# Fitting a minibinder to a TraR/DksA family regulator

This site on a TraR/DksA family transcriptional regulator from Bacteroidota mixes exposed hydrophobic side chains with lysines and arginines. A binder has to cover the greasy patches while leaving the nearby charges either solvated or paired. All structures and outcomes here came from computational prediction, and none was measured in an experiment.

Target sequence: MKKTTDEIRLKVVAEIEKTEKTITKLEELSKPVTSTDAIGHVSRMNSINNDTVLAIPLNNAKIKLASLNKVMAQIGTDDFGKCLKCHKPIALGRILFRPQSLLCIKCAK

Starting binder sequence: DVEEELEELLRAKGLRWPILEDPEIRKVLKKLLKAFKKSLKKFGKKAGEEVKENFLELLVTFLEKYQENKDINPEDSLIEIKEILEFIIREARQ

Computed backbone of the complex, before any changes:
Amino acid sequence: MKKTTDEIRLKVVAEIEKTEKTITKLEELSKPVTSTDAIGHVSRMNSINNDTVLAIPLNNAKIKLASLNKVMAQIGTDDFGKCLKCHKPIALGRILFRPQSLLCIKCAK
Amino acid sequence: DVEEELEELLRAKGLRWPILEDPEIRKVLKKLLKAFKKSLKKFGKKAGEEVKENFLELLVTFLEKYQENKDINPEDSLIEIKEILEFIIREARQ
């Protein structure tokens, strides 16, 4: 139990750090190009395309980080490892392999 | 049969898994199932059922993760799944 909780905490911390780096990278890639050129229309089209292409993965990463932070806060409480929907235990392998999991495999879509 | 149990679990989850149509993913899954069936023979009936249940949960979770991010390397996931199974088995024996 205590060794299992420590292993889960390590997985959650590592995934938080990885996800924060992903968010930072995606936000850096989303910054507008500041060069002015004769093809300002093309620059605006590229900026629009980049915003659309990066918005979905950026939003997904932020949702993942929020889920990870919720899991971290639950470690050591009675709510830890329980599905938010059906309240049954989430399989240990699922928690270790997908640390942001807040739903059991049956409730997750 | 492990393949049949995996397919039943996927159907019970109610998900269409387009990933199962990907030949590279199917090849990796076949390798995982073959290696797991070989390892399963080393366990008694009760321990073997517990290991099988955890393996099936990990396989379905792997497919879910791959659907979320197609850039995941399936061979790296294989290694991680094996490590997690070993950890679960060790903790269950205590």

In the starting model, helices 4 and 5 of the 94-residue binder surrounded target F97, while helix 1 reached target I105. Each trial mutated the running best, initially this design.

## Trial 1: L15->M, T61->P, E91->K

This combination ranked far lower than the start and was dropped. It gave no reliable pose. Binder T61 had hydrogen-bonded to target R94 from helix 4, which proline could distort. Binder E91 had paired with target K3, which lysine could repel. The binder's loop residue L15 had no consistent contact, but no single cause was isolated.

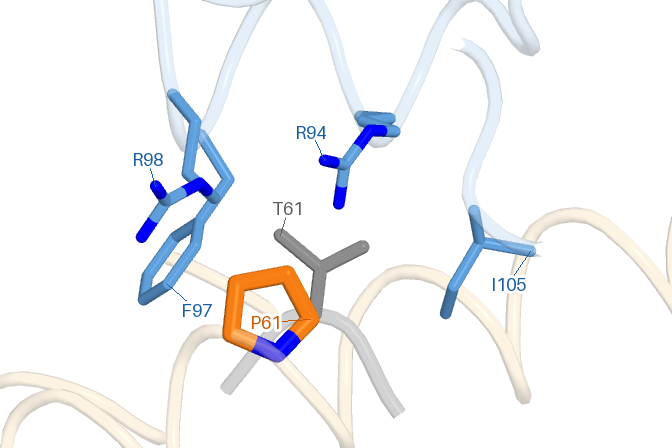
T61->P beside target R94, F97, R98 and I105, with the old side chain gray, the new one orange and target residues blue. Only one of the repeated predictions is pictured each time, with dashes for its possible hydrogen bonds; the discussion ignores those that don't recur across predictions.

## Trial 2: E57->R, L58->E, E91->Y

These mutations were predicted to be strongly deleterious, so the start stayed. The binder could not be placed with confidence. Its L58 had covered target G93 and F97, where burying a carboxylate would probably be costly. The other mutations reversed a charge beside target A91 and I105 and removed the acid facing target K3.

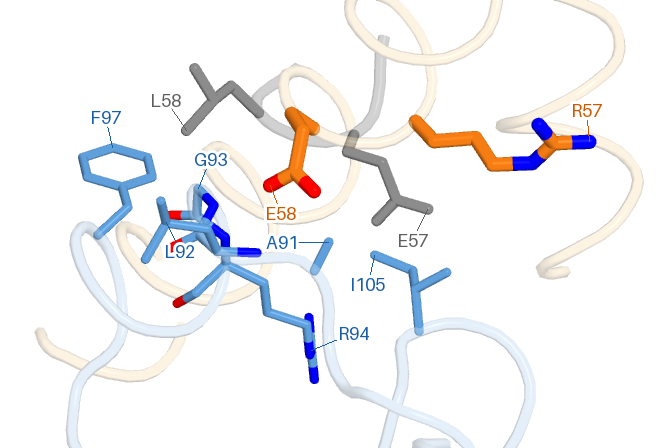
L58->E and E57->R, overlaid on the earlier pose near target A91, G93, F97 and I105.

## Trial 3: K13->S

K13->S ranked higher and became the running best. In helix 1, serine kept the contact with target I105 but lost lysine's hydrogen bond to the backbone of target A108. Elsewhere, binder E64 gained a salt bridge to target R98. Shedding a positive charge near a lysine-rich stretch of the target may have outweighed the lost bond.

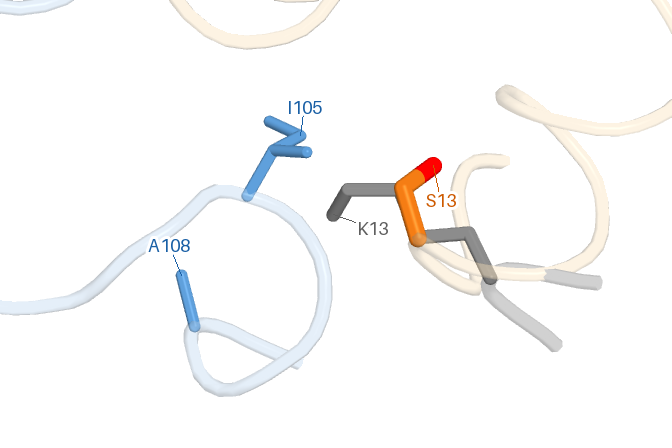
K13->S with target I105 and A108.

## Trial 4: E64->D, E68->S, F87->Y

By the score, this variant was far inferior to the running best. Its placement was uncertain. Binder E64 had formed salt bridges with target R94 and R98, and binder E68 with the latter. Aspartate shortens the reach and serine removes the charge, plausibly weakening that network. Tyrosine also added a hydroxyl to a ring that had lain against target T4, E7 and L96.

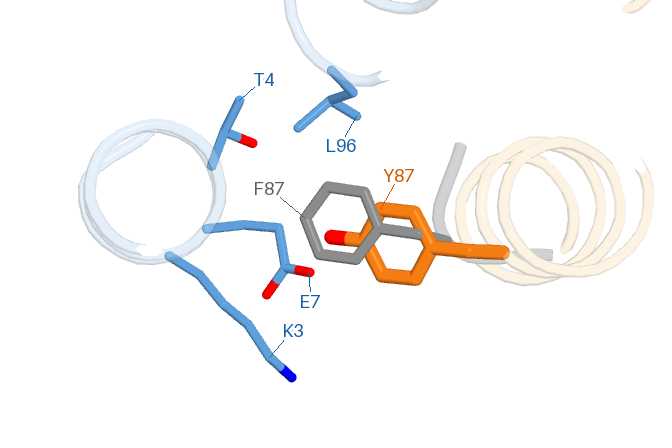
F87->Y, superimposed on the earlier pose beside target K3, T4, E7 and L96.

## Trial 5: L9->K, L58->A, T61->E

The trio ranked far lower and was discarded. No dependable complex emerged. Lysine put a charge where binder L9 had touched target I105, alanine trimmed the leucine beside target F97, and glutamate brought another charge toward that ring. Any of these could have spoiled the hydrophobic packing.

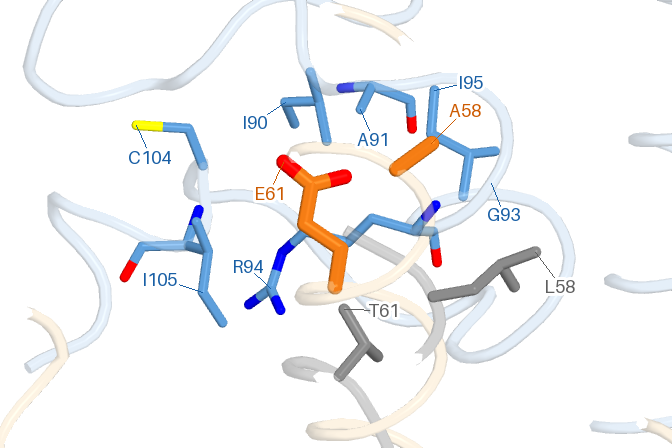
T61->E and L58->A, overlaid on the earlier pose near target G93, R94 and I105.

## Trial 6: A12->D

A12->D was predicted to be deleterious and was not kept. Both residues touched target K106 from helix 1, but aspartate formed no salt bridge. It may have paid for desolvation and poorer helix propensity without earning an ion pair.

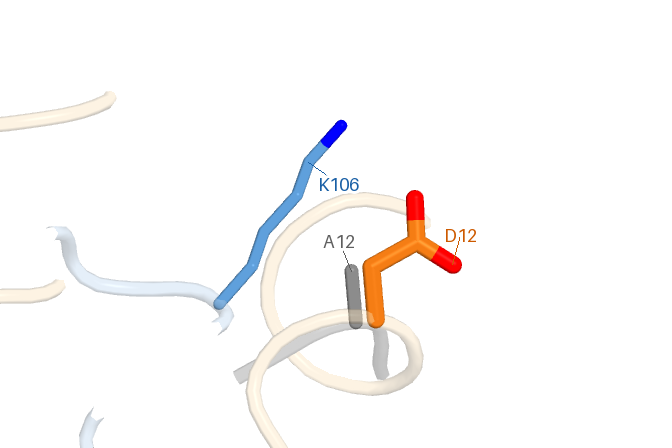
A12->D beside target K106.

## Trial 7: A12->E, P18->E, F87->I

This set was superior by the score, and all three mutations joined K13->S in the running best. Binder E12 made the salt bridge to target K106 that aspartate had missed, probably thanks to its extra methylene. Position 18 in helix 2 had no lasting target contact before or after. Binder I87 still met target L96, but no longer T4 or E7.

Elsewhere, binder S77 reached target F97 and binder E80 paired with target K11. Binder K65 lost its hydrogen bond to the target F97 backbone, and binder I88 left target L92. The gain could not be assigned to one mutation.

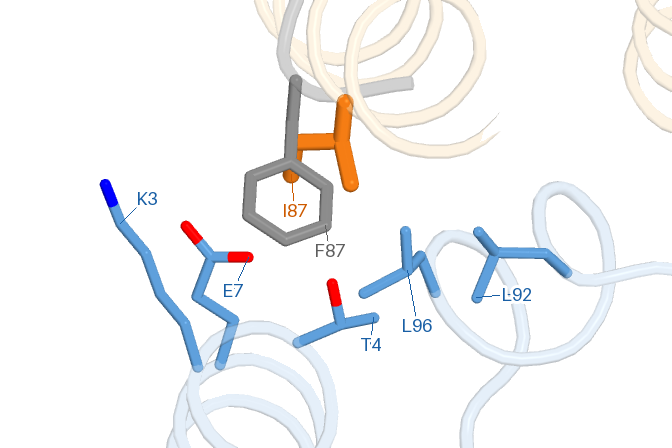
F87->I with target K3, T4, E7, L92 and L96.

## Trial 8: E57->Q, K65->R, I88->L

Together these were predicted to be neutral, leaving the running best unchanged. Binder Q57 still lay against target A91 and I105, suggesting that this contact did not require a charge. Binder R65 hydrogen-bonded to the target F97 backbone, and binder L88 touched target L92 instead of G93. The salt bridge to target K11 disappeared, so gains and losses may have cancelled.

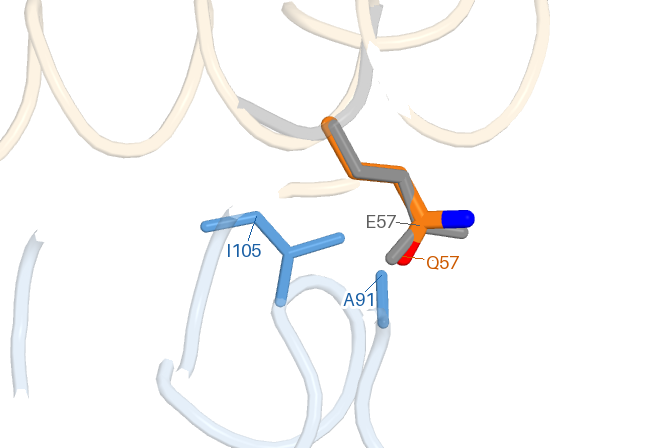
E57->Q against target A91 and I105.

## Trial 9: S77->L

S77->L ranked lower and was set aside. Either side chain touched target F97 from helix 5, and binder K65 regained its hydrogen bond to that residue's backbone. The contacts did not explain the decline.

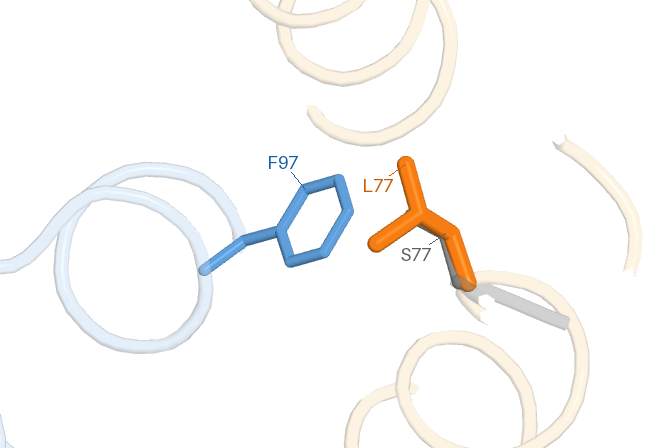
S77->L beside target F97.

## Trial 10: V60->A

V60->A ranked about level with the running best and was not adopted. Alanine still reached target I105 from helix 4, and binder E64 now touched it too, perhaps compensating for the missing methyl groups.

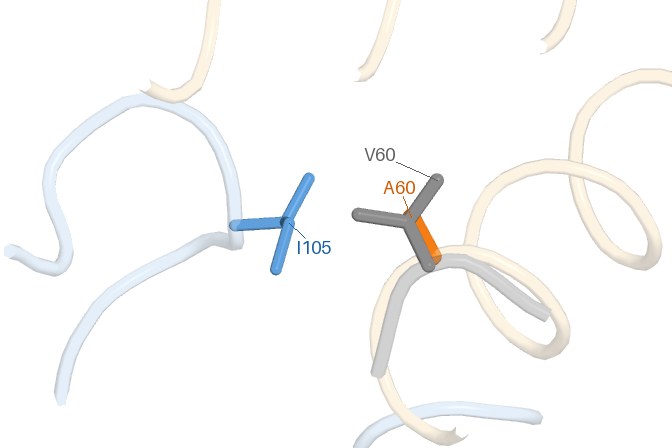
V60->A next to target I105.

## Trial 11: E24->A, K45->P, L58->A

This variant was inferior by the score and was dropped. Binder positions 24 (helix 3) and 45 (a loop) had no persistent target contacts. Binder A58 kept target G93 but lost F97. The hydrogen bond from binder N54 to the target G93 backbone also went, as did the salt bridge to target K11. Losing leucine's bulk was the likeliest cause, although the other mutations could have affected the fold.

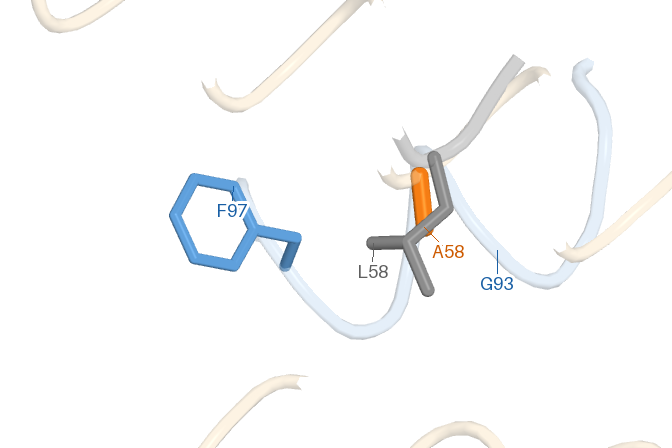
L58->A with target G93 and F97.

## Trial 12: T61->A

The prediction for T61->A was neutral, and threonine stayed. Alanine remained against target F97 and R98 but gave up the hydrogen bond to target R94, while binder E12 lost its salt bridge. Neither bond seemed essential. If proline or glutamate here had contributed to the earlier declines, helix distortion or added charge was a better explanation than the missing hydroxyl.

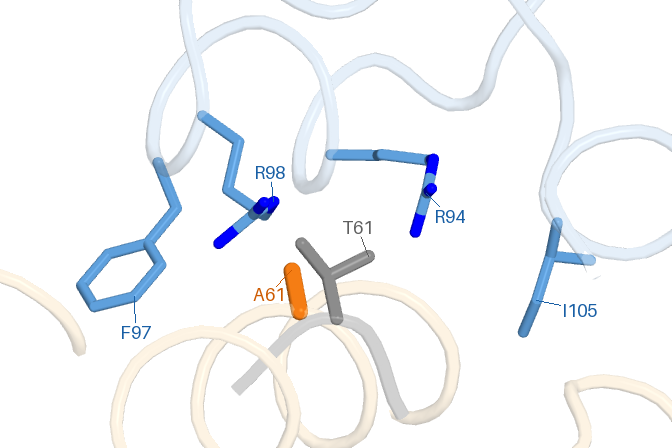
T61->A among target R94, F97, R98 and I105.

## Trial 13: I88->L

On its own, I88->L was comparable by the score and was not retained. The helix 5 contact moved from target G93 to L92, apparently an even trade between two hydrophobic side chains of equal size.

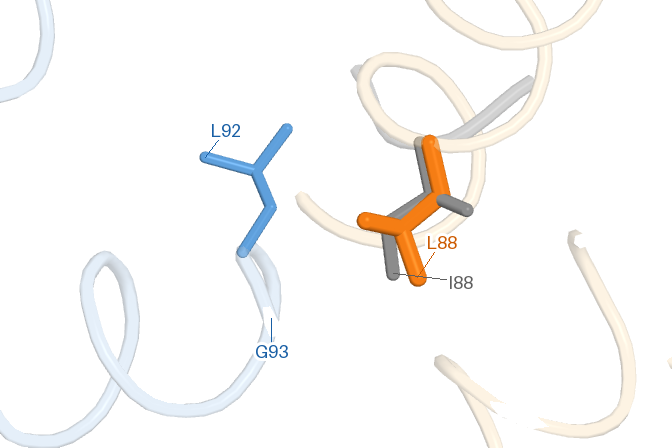
I88->L near target L92 and G93.

## Trial 14: I19->V

I19->V left the ranking about the same, so isoleucine remained. Neither residue engaged the target consistently from helix 2. Binder K65 recovered contacts with target R98 and the F97 backbone, without evident benefit.

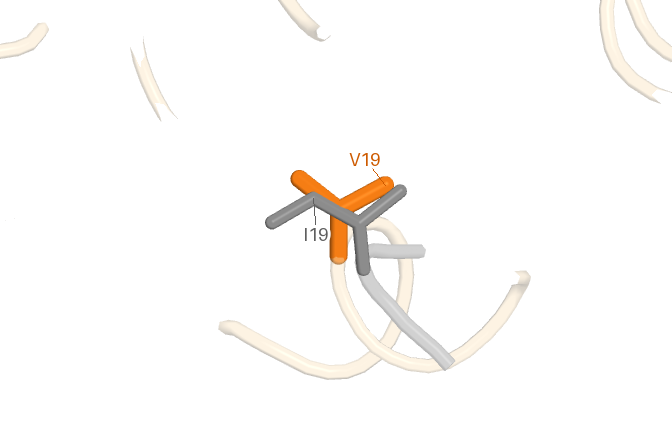
I19->V, with no target residue near enough to draw.

## Trial 15: S77->Q

S77->Q was predicted to be neutral and was not carried forward. Glutamine touched target F97, and binder K65 regained its backbone hydrogen bond, just as with leucine. Size alone therefore seemed a poor explanation for leucine's decline, and this position may prefer a polar side chain.

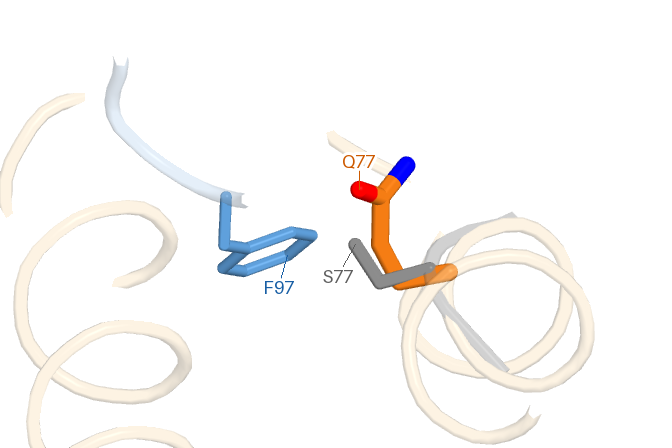
S77->Q beside target F97.

## Trial 16: S13->D, E57->R, E68->R

These mutations ranked far below the running best, which stood. The model found no convincing pose. Binder R68 replaced the acid paired with target R98, inviting repulsion, while binder D13 and R57 changed the charges beside target I105. E57->R had now appeared in two large declines, but never alone.

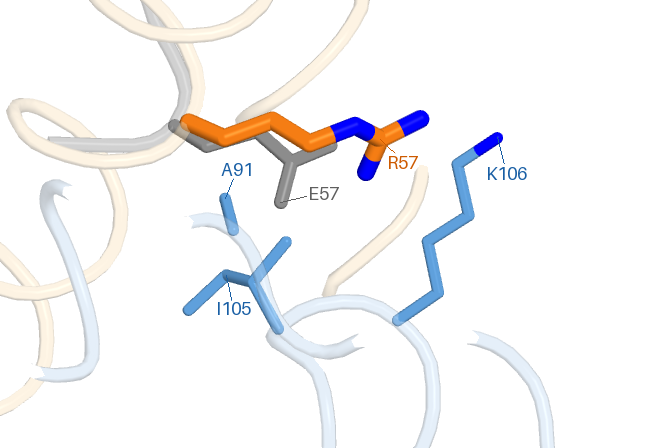
E57->R, overlaid on the earlier pose near target A91, I105 and K106.

## Trial 17: E91->W

E91->W was predicted to be strongly deleterious and was rejected. Tryptophan kept the contact with target L92 but lost glutamate's hydrogen bond to target T4. Binder R90 also lost its packing against target K3 and its hydrogen bond to target T4, and binder S77 left target F97. The bulky indole may have unseated helix 5.

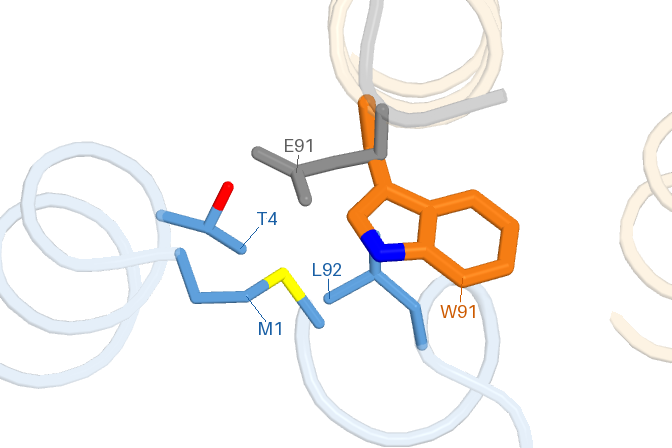
E91->W with target M1, T4 and L92.

## The final design

The overall best came from trial 7. It carried A12->E, K13->S, P18->E and F87->I, ranked far higher than the start and had a confidently predicted interface.

Final sequence: DVEEELEELLRESGLRWEILEDPEIRKVLKKLLKAFKKSLKKFGKKAGEEVKENFLELLVTFLEKYQENKDINPEDSLIEIKEILEIIIREARQ

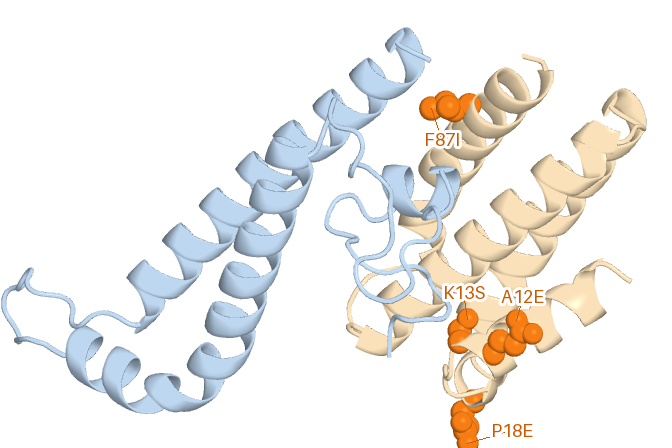
The final complex, with the target pale blue, the binder pale orange and side chains that differ from the start as orange spheres.

## What this target wants from a binder

The predictions favored a hydrophobic center, with binder L58, F62, I81 and I84 around target F97, and binder I84 and I87 on target L96. Among the four around F97, only L58 was varied, always alongside other mutations, and the results pointed toward keeping it large and nonpolar.

Around that center, they favored glutamates facing basic residues: binder E64 and E68 at target R94 and R98, binder E12 at target K106, and binder E80 at target K11. No single salt bridge was shown to be necessary. In the binder, serine was preferred to lysine at 13, and glutamate, bonded to target T4, was much preferred to tryptophan at 91. Alanine at 60 or 61, glutamine at 77 and leucine at 88 were each tolerated.

The clearest binder residues to avoid were aspartate at 12, leucine at 77 and tryptophan at 91. Combined mutations also cautioned against proline in helix 4, acids at 58 or 61, and arginine at 57 or 68.